The target is the head-to-tail stopper from Pseudonocardiaceae, or possibly one domain of it: MIPEGLAGQVLTVSRPAGTNRYGDPLPPTEHEIPGCVLAPGGSTEDTDSADQVTARMTVYTGPEADVLATDRIVLPDGTHWAVTGGPQRYLSPFVPGSGVCVINLERVTG

The starting binder is a nanobody, numbered sequentially along its chain: QVQLQESGGGLVQPGGSLRLSCAASGTTSMSIFMGWYRQAPGKERELVASIFPDDFTMYAESVEGRFTISRDNVKNTLYLQMNSLKPEDTAMYYCRDFLYDSWGQGTQVTVSS

In silico complex, binder last:
Amino acid sequence: MIPEGLAGQVLTVSRPAGTNRYGDPLPPTEHEIPGCVLAPGGSTEDTDSADQVTARMTVYTGPEADVLATDRIVLPDGTHWAVTGGPQRYLSPFVPGSGVCVINLERVTG
Amino acid sequence: QVQLQESGGGLVQPGGSLRLSCAASGTTSMSIFMGWYRQAPGKERELVASIFPDDFTMYAESVEGRFTISRDNVKNTLYLQMNSLKPEDTAMYYCRDFLYDSWGQGTQVTVSS
């Protein structure tokens, strides 16, 4: 759960759906995750190391947010971001439903 | 369950500095997701600073550049360094463990000439 006083927003998860029984790709599914705090991944200063600067973002959201390592996150500006390293979940052992999920993202670009 | 105790508050002149401390005293160490709140008389409690599991920090606009949240993992202690204090910083300051949803009792900071 997002601490009181942080402005959480709703983000969209785009999930690959696999294929039907005939091998045809299914369209990705979408669902929302609430209470997201976005933080730039600290990459704004290093322009020397890559011609294709990999923009990074971190999302902090509820501990049971439905996000998988293979998902894409769609930000409010419509940009698509790939989950890197899988979601990291920190659960409270004392307060059910309390905790935080840390989601590291990289921009999906050509 | 974590029990939190703040210290370091007091009376200080404008432009002065204070460092608040928050220590865990229960059977469980404080978590890696912590924050500082403050409440002035007659005002709503507001989030002042937060430190996230990956050490990312955020601050309220009113304190950005003047306050610094940090932690000492060896001492299991959370800090709020407050510089360039102003009368409007006068408030009761509370630490909060966001993961365990635990609050300290508060420490008073008074900035007056």

All structures and binding effects below come from computation, not measurement.

## Mutant 1: P53W

Given P53W, the model expects greatly diminished binding. Pro53 in the binder's CDR2 sits against target Tyr90, Val100 and Val102, whereas the mutant has no reliable docked position. Tryptophan is probably too bulky here, and losing proline may also loosen the loop.

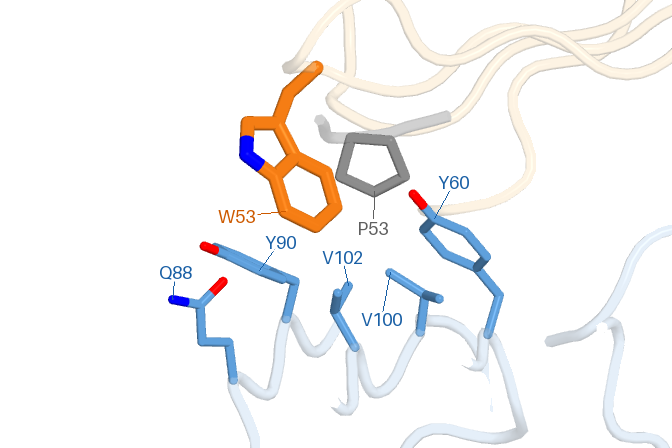
P53W near target Tyr90, Val100 and Val102, with the old side chain gray, the new one orange and target residues blue. Here and below, any dashes link polar atoms that lie close in one sampled model; the text goes by what most predictions agree on, which may be fewer bonds.

## Mutant 2: Y100M

Y100M produces essentially unaltered predicted binding. Methionine covers target Pro93 and Phe94 just as the CDR3 tyrosine does, suggesting that nonpolar surface matters more than the ring or hydroxyl. The incumbent, the best design so far, keeps Tyr100.

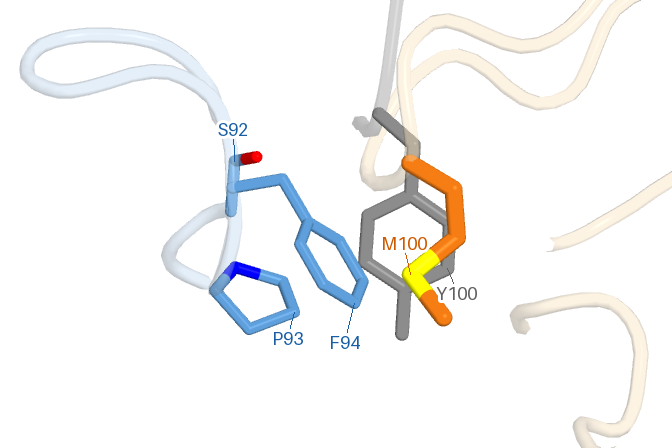
Y100M beside target Ser92, Pro93 and Phe94.

## Mutant 3: F33Y

The binder with F33Y is predicted to outbind the incumbent. This CDR1 ring still lies against target Pro3 and Val100, but now also touches Gly99 and hydrogen-bonds to the backbone of Met1. Adding a polar anchor while preserving the packing plausibly explains the gain, though neighboring contacts shift too. Tyr33 carries forward.

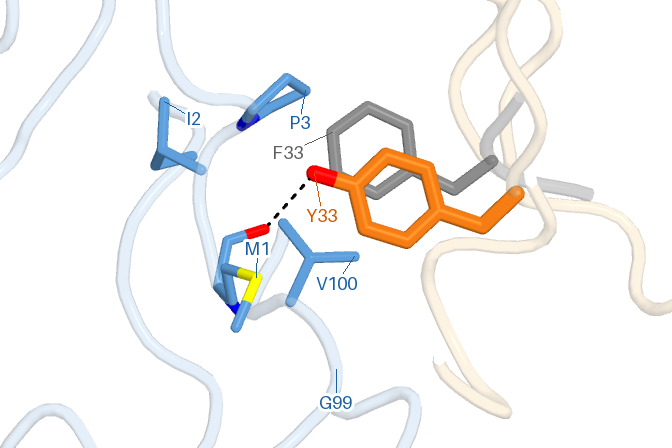
F33Y with target Met1, Pro3, Gly99 and Val100.

## Mutant 4: F52I

For this binder, F52I severely hinders predicted binding. Phe52 in CDR2 spans target Pro3, Leu6 and Tyr60, and with isoleucine no convincing complex emerges. Being hydrophobic is apparently not enough without the ring's reach and flat face.

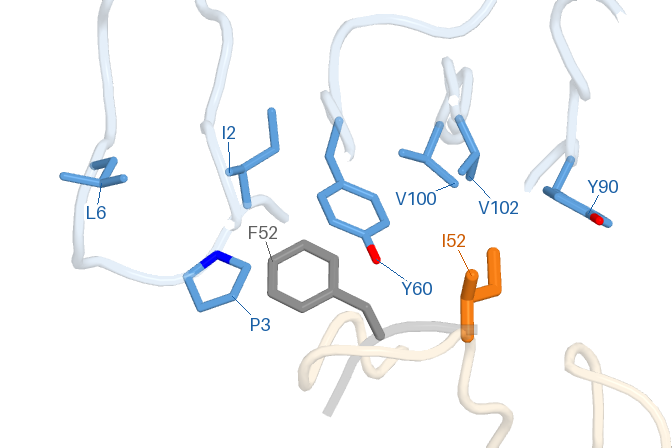
F52I among target Pro3, Leu6 and Tyr60.

## Mutant 5: S29P

Relative to the incumbent, S29P seems to leave modelled complex formation unaffected. Neither serine nor proline at this CDR1 position makes lasting contact with the target, so there is little to gain or lose. Ser29 stays.

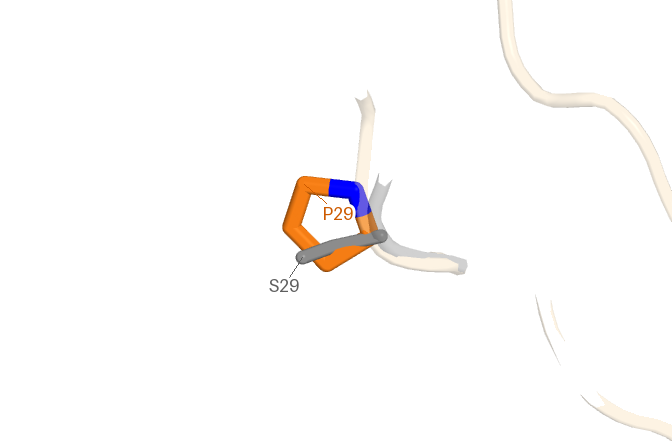
S29P, with no target residue close enough to draw.

## Mutant 6: F52V

Given F52V, the model expects much poorer binding, with no dependable pose. Valine is even shorter than isoleucine, and presumably also cannot bridge target Pro3, Leu6 and Tyr60 as phenylalanine does.

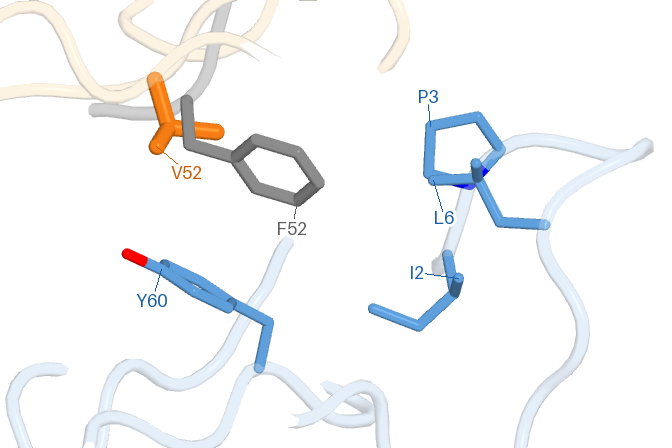
F52V laid onto the earlier design's pose, near target Pro3, Leu6 and Tyr60.

## Mutant 7: L99I

Predicted binding comes out about the same with L99I. Leu99 in CDR3 rests on target Leu91 and Ser92 and makes a backbone hydrogen bond to Ser92. Isoleucine keeps the Ser92 contacts, trades Leu91 for Tyr90 and Gly99, and adds a backbone bond to target Ser98. Meanwhile, binder Tyr33 loses its bond to target Met1, so gains and losses may cancel. Leu99 stays.

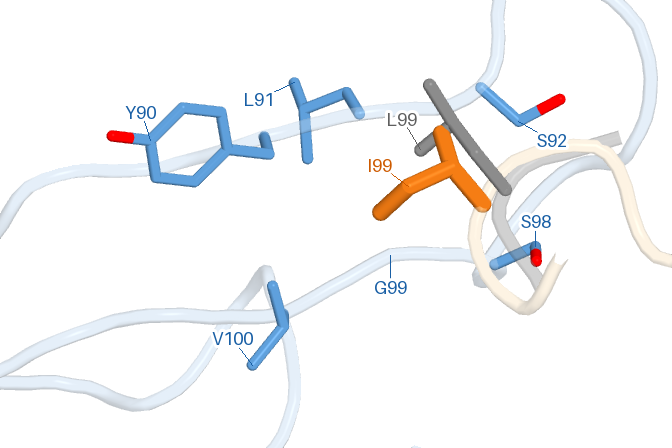
L99I with target Tyr90, Leu91, Ser92, Ser98 and Gly99.

## Mutant 8: F56R

The F56R mutant roughly matches the incumbent in the predictions. Phe56 in CDR2 lies on target Ala39 and Tyr60. Arginine gives up Ala39, holds on to Tyr60 and hydrogen-bonds to the backbone of Pro40, Gly41 and Gly42. Those bonds may only repay the lost packing and the cost of stripping water from a charged group. Phe56 is retained.

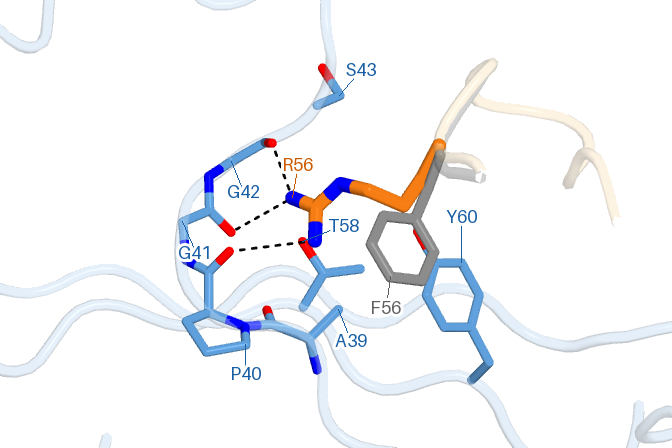
F56R beside target Ala39, Pro40, Gly41, Gly42 and Tyr60.

## Mutant 9: D54S

For this binder, D54S sharply hinders computed binding. Asp54 in CDR2 both hydrogen-bonds to target Tyr60 and packs against it, while serine only grazes it. A carboxylate is a good acceptor for a tyrosine hydroxyl, and serine evidently cannot stand in for it here.

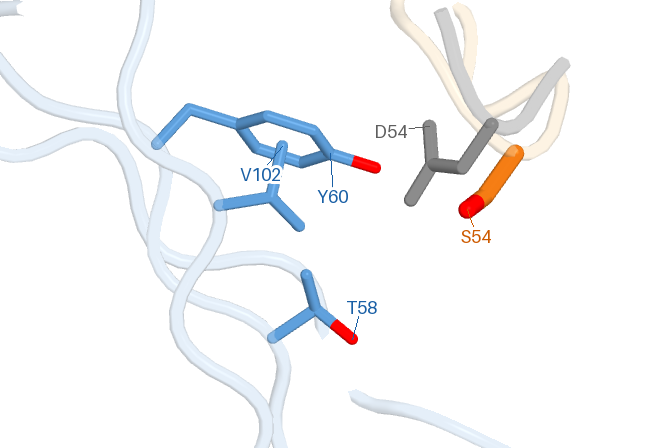
D54S near target Thr58, Tyr60 and Val102.

## Mutant 10: F98I

Relative to the incumbent, F98I is predicted to disfavor complex formation. Phe98 in CDR3 lies against target Pro3, but isoleucine loses that contact and merely brushes target Ser98. Aromatic faces pack well on proline rings, which a branched side chain probably cannot imitate here.

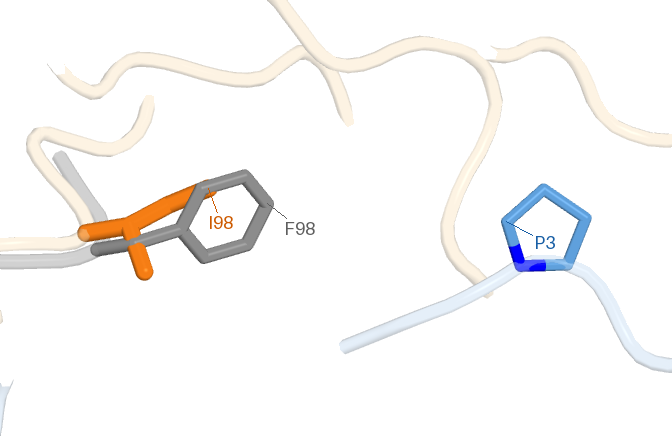
F98I next to target Pro3.

## Mutant 11: D54N

Given D54N, the model expects a steep drop in binding. Asparagine loses the hydrogen bond to target Tyr60 and makes only glancing contact with it, Thr58, Val102 and Asn104. Since it is nearly the same size as aspartate, the charged carboxylate looks like the important feature.

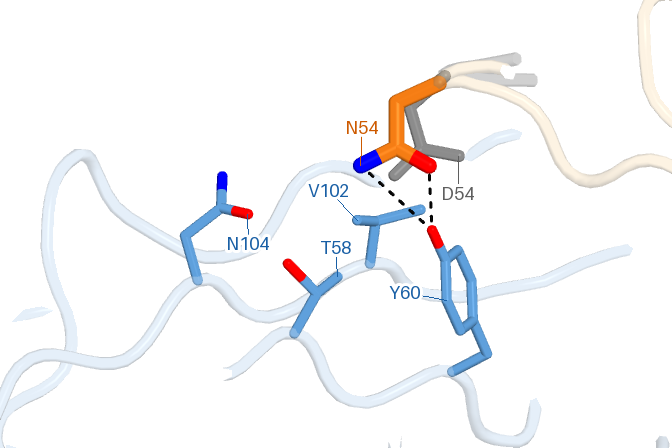
D54N with target Thr58, Tyr60, Val102 and Asn104.

## Mutant 12: R96I

R96I produces weaker predicted binding. Arg96 in CDR3 only skims target Met1, and isoleucine has no persistent target contact, so the contacts explain little. Arginine might support the loop's shape or contribute a favorable charge.

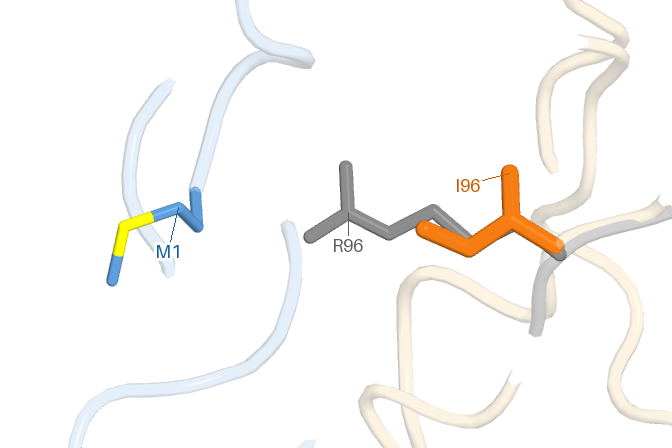
R96I near target Met1.

## Mutant 13: L99T

The binder with L99T is expected to underperform the incumbent. Threonine preserves the backbone bond and packing with target Ser92, but loses Leu91 without gaining the contacts isoleucine found. The site seems to prefer a larger, fully nonpolar side chain.

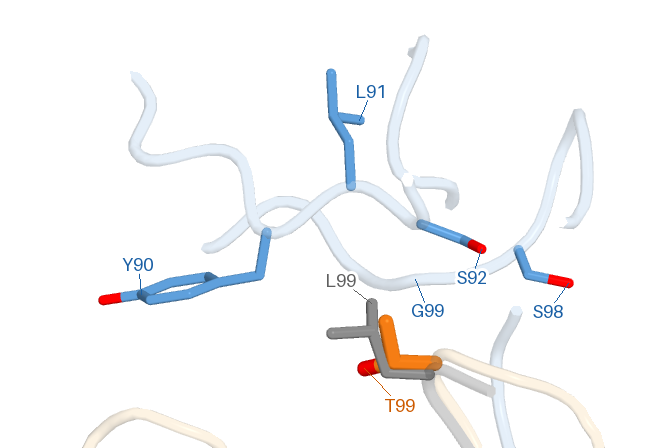
L99T beside target Tyr90, Leu91 and Ser92.

## Mutant 14: M58I

For this binder, M58I helps predicted binding. Met58 in CDR2 touches target Leu6 and Val37, while isoleucine touches only Leu6, so the contacts do not account for the gain. A stiffer, β-branched side chain may cost less to fix in place. The mutant becomes the incumbent.

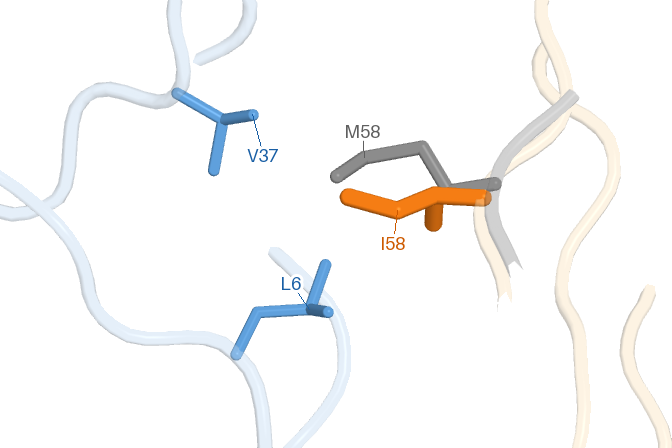
M58I with target Leu6 and Val37.

## Mutant 15: D101V

Relative to the incumbent, D101V seems to favor complex formation in the model. Both side chains at this CDR3 position meet target Val95, but valine offers it a nonpolar partner in place of a charge, which likely suits it better. Binder Gln1, Tyr37 and Tyr100 also gain packing on target Phe94, Glu4 and Pro93, respectively. Val101 joins Tyr33 and Ile58 in the incumbent.

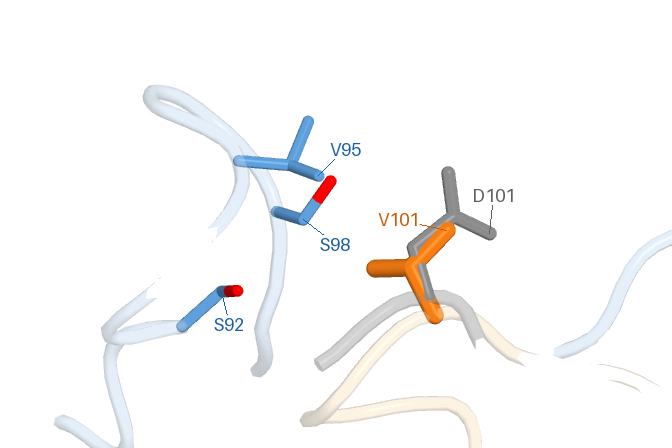
D101V near target Ser92, Val95 and Ser98.

## Mutant 16: L99G

Given L99G, the model expects drastically reduced binding and finds no trustworthy arrangement of the pair. In the incumbent, Leu99 now contacts target Tyr90 as well as Leu91 and Ser92. Glycine removes that side-chain packing and may leave the backbone too mobile to hold its bond to Ser92.

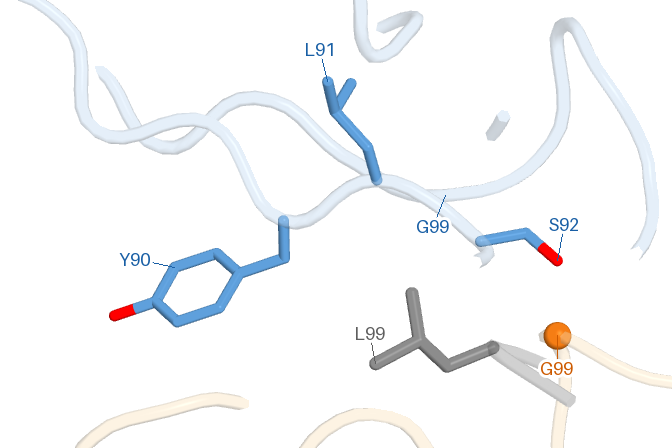
L99G laid onto the earlier design's pose, beside target Tyr90, Leu91 and Ser92.

## Mutant 17: L99R

L99R produces far weaker predicted binding, again without a credible pose. A long, charged side chain is probably a poor fit where leucine nestles against target Tyr90, Leu91 and Ser92. Together, the substitutions here point to a medium-sized aliphatic residue.

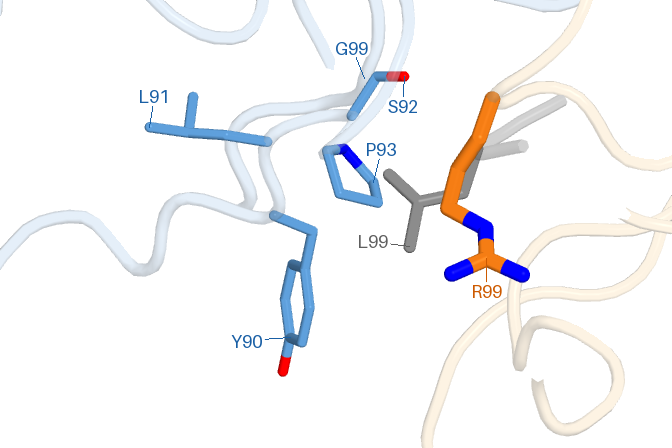
L99R laid onto the earlier design's pose, near target Tyr90, Leu91, Ser92 and Pro93.

## Mutant 18: F98R

The F98R mutant falls short of the incumbent in predicted binding. Arginine exchanges packing on target Pro3 for a hydrogen bond to the Glu4 backbone. Binder Tyr33 and Leu47 also lose Pro3, and Tyr33 loses its bond to target Met1. As with isoleucine, giving up the ring against Pro3 appears costly.

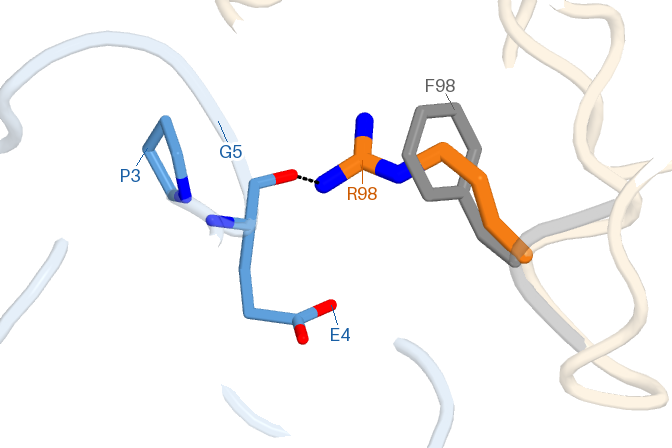
F98R with target Pro3, Glu4 and Gly5.

## Mutant 19: D54K

For this binder, D54K badly hinders modelled binding, leaving no well-defined complex. Lysine reverses the charge, adds length and cannot accept a hydrogen bond from target Tyr60. This fits the need for a carboxylate suggested by serine and asparagine.

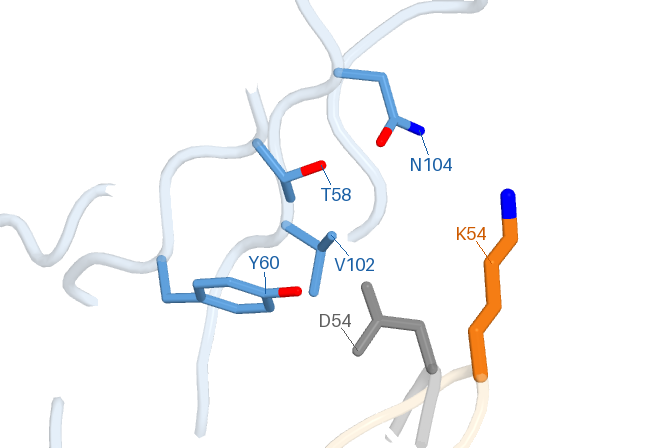
D54K laid onto the earlier design's pose, near target Thr58, Tyr60, Val102 and Asn104.

## What the target wants from a binder

The best design overall carries F33Y/M58I/D101V. It is predicted to bind far better than the starting nanobody, with a confidently modelled interface.

Its sequence is: QVQLQESGGGLVQPGGSLRLSCAASGTTSMSIYMGWYRQAPGKERELVASIFPDDFTIYAESVEGRFTISRDNVKNTLYLQMNSLKPEDTAMYYCRDFLYVSWGQGTQVTVSS

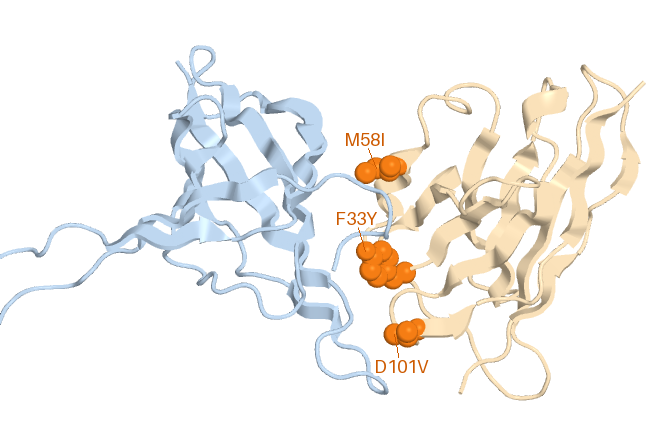
The final complex, with the target pale blue, the binder pale orange and side chains that differ from the start as orange spheres.

Around target Pro3, the predictions favor aromatic rings at binder positions 33, 52 and 98. Tyrosine is preferred at 33, where it also bonds to the target's Met1 backbone. Arginine is worth keeping at 96: in the final model it forms a salt bridge with target Glu4, which the untested framework residue Tyr37 also hydrogen-bonds. Isoleucine is favored over methionine at 58, against target Leu6.

Around target Tyr60, they favor keeping CDR2's Phe52, Pro53 and Asp54, which supply a bridging ring, a compact contact with target Tyr90 and Val100, and a charged hydrogen-bond acceptor. Every substitution tried at these positions brings a large predicted loss.

Along the target's Tyr90 to Val95 stretch, they favor nonpolar CDR3 side chains: leucine or isoleucine at 99, with its backbone bond to target Ser92, tyrosine or methionine at 100, and valine at 101. Elsewhere, binder position 56 tolerates arginine and 29 tolerates proline, without benefit.

The changes to avoid, on these predictions, are removing the rings at 52 or 98, crowding 53, replacing the carboxylate at 54 or the arginine at 96, and putting a tiny, polar or charged residue at 99.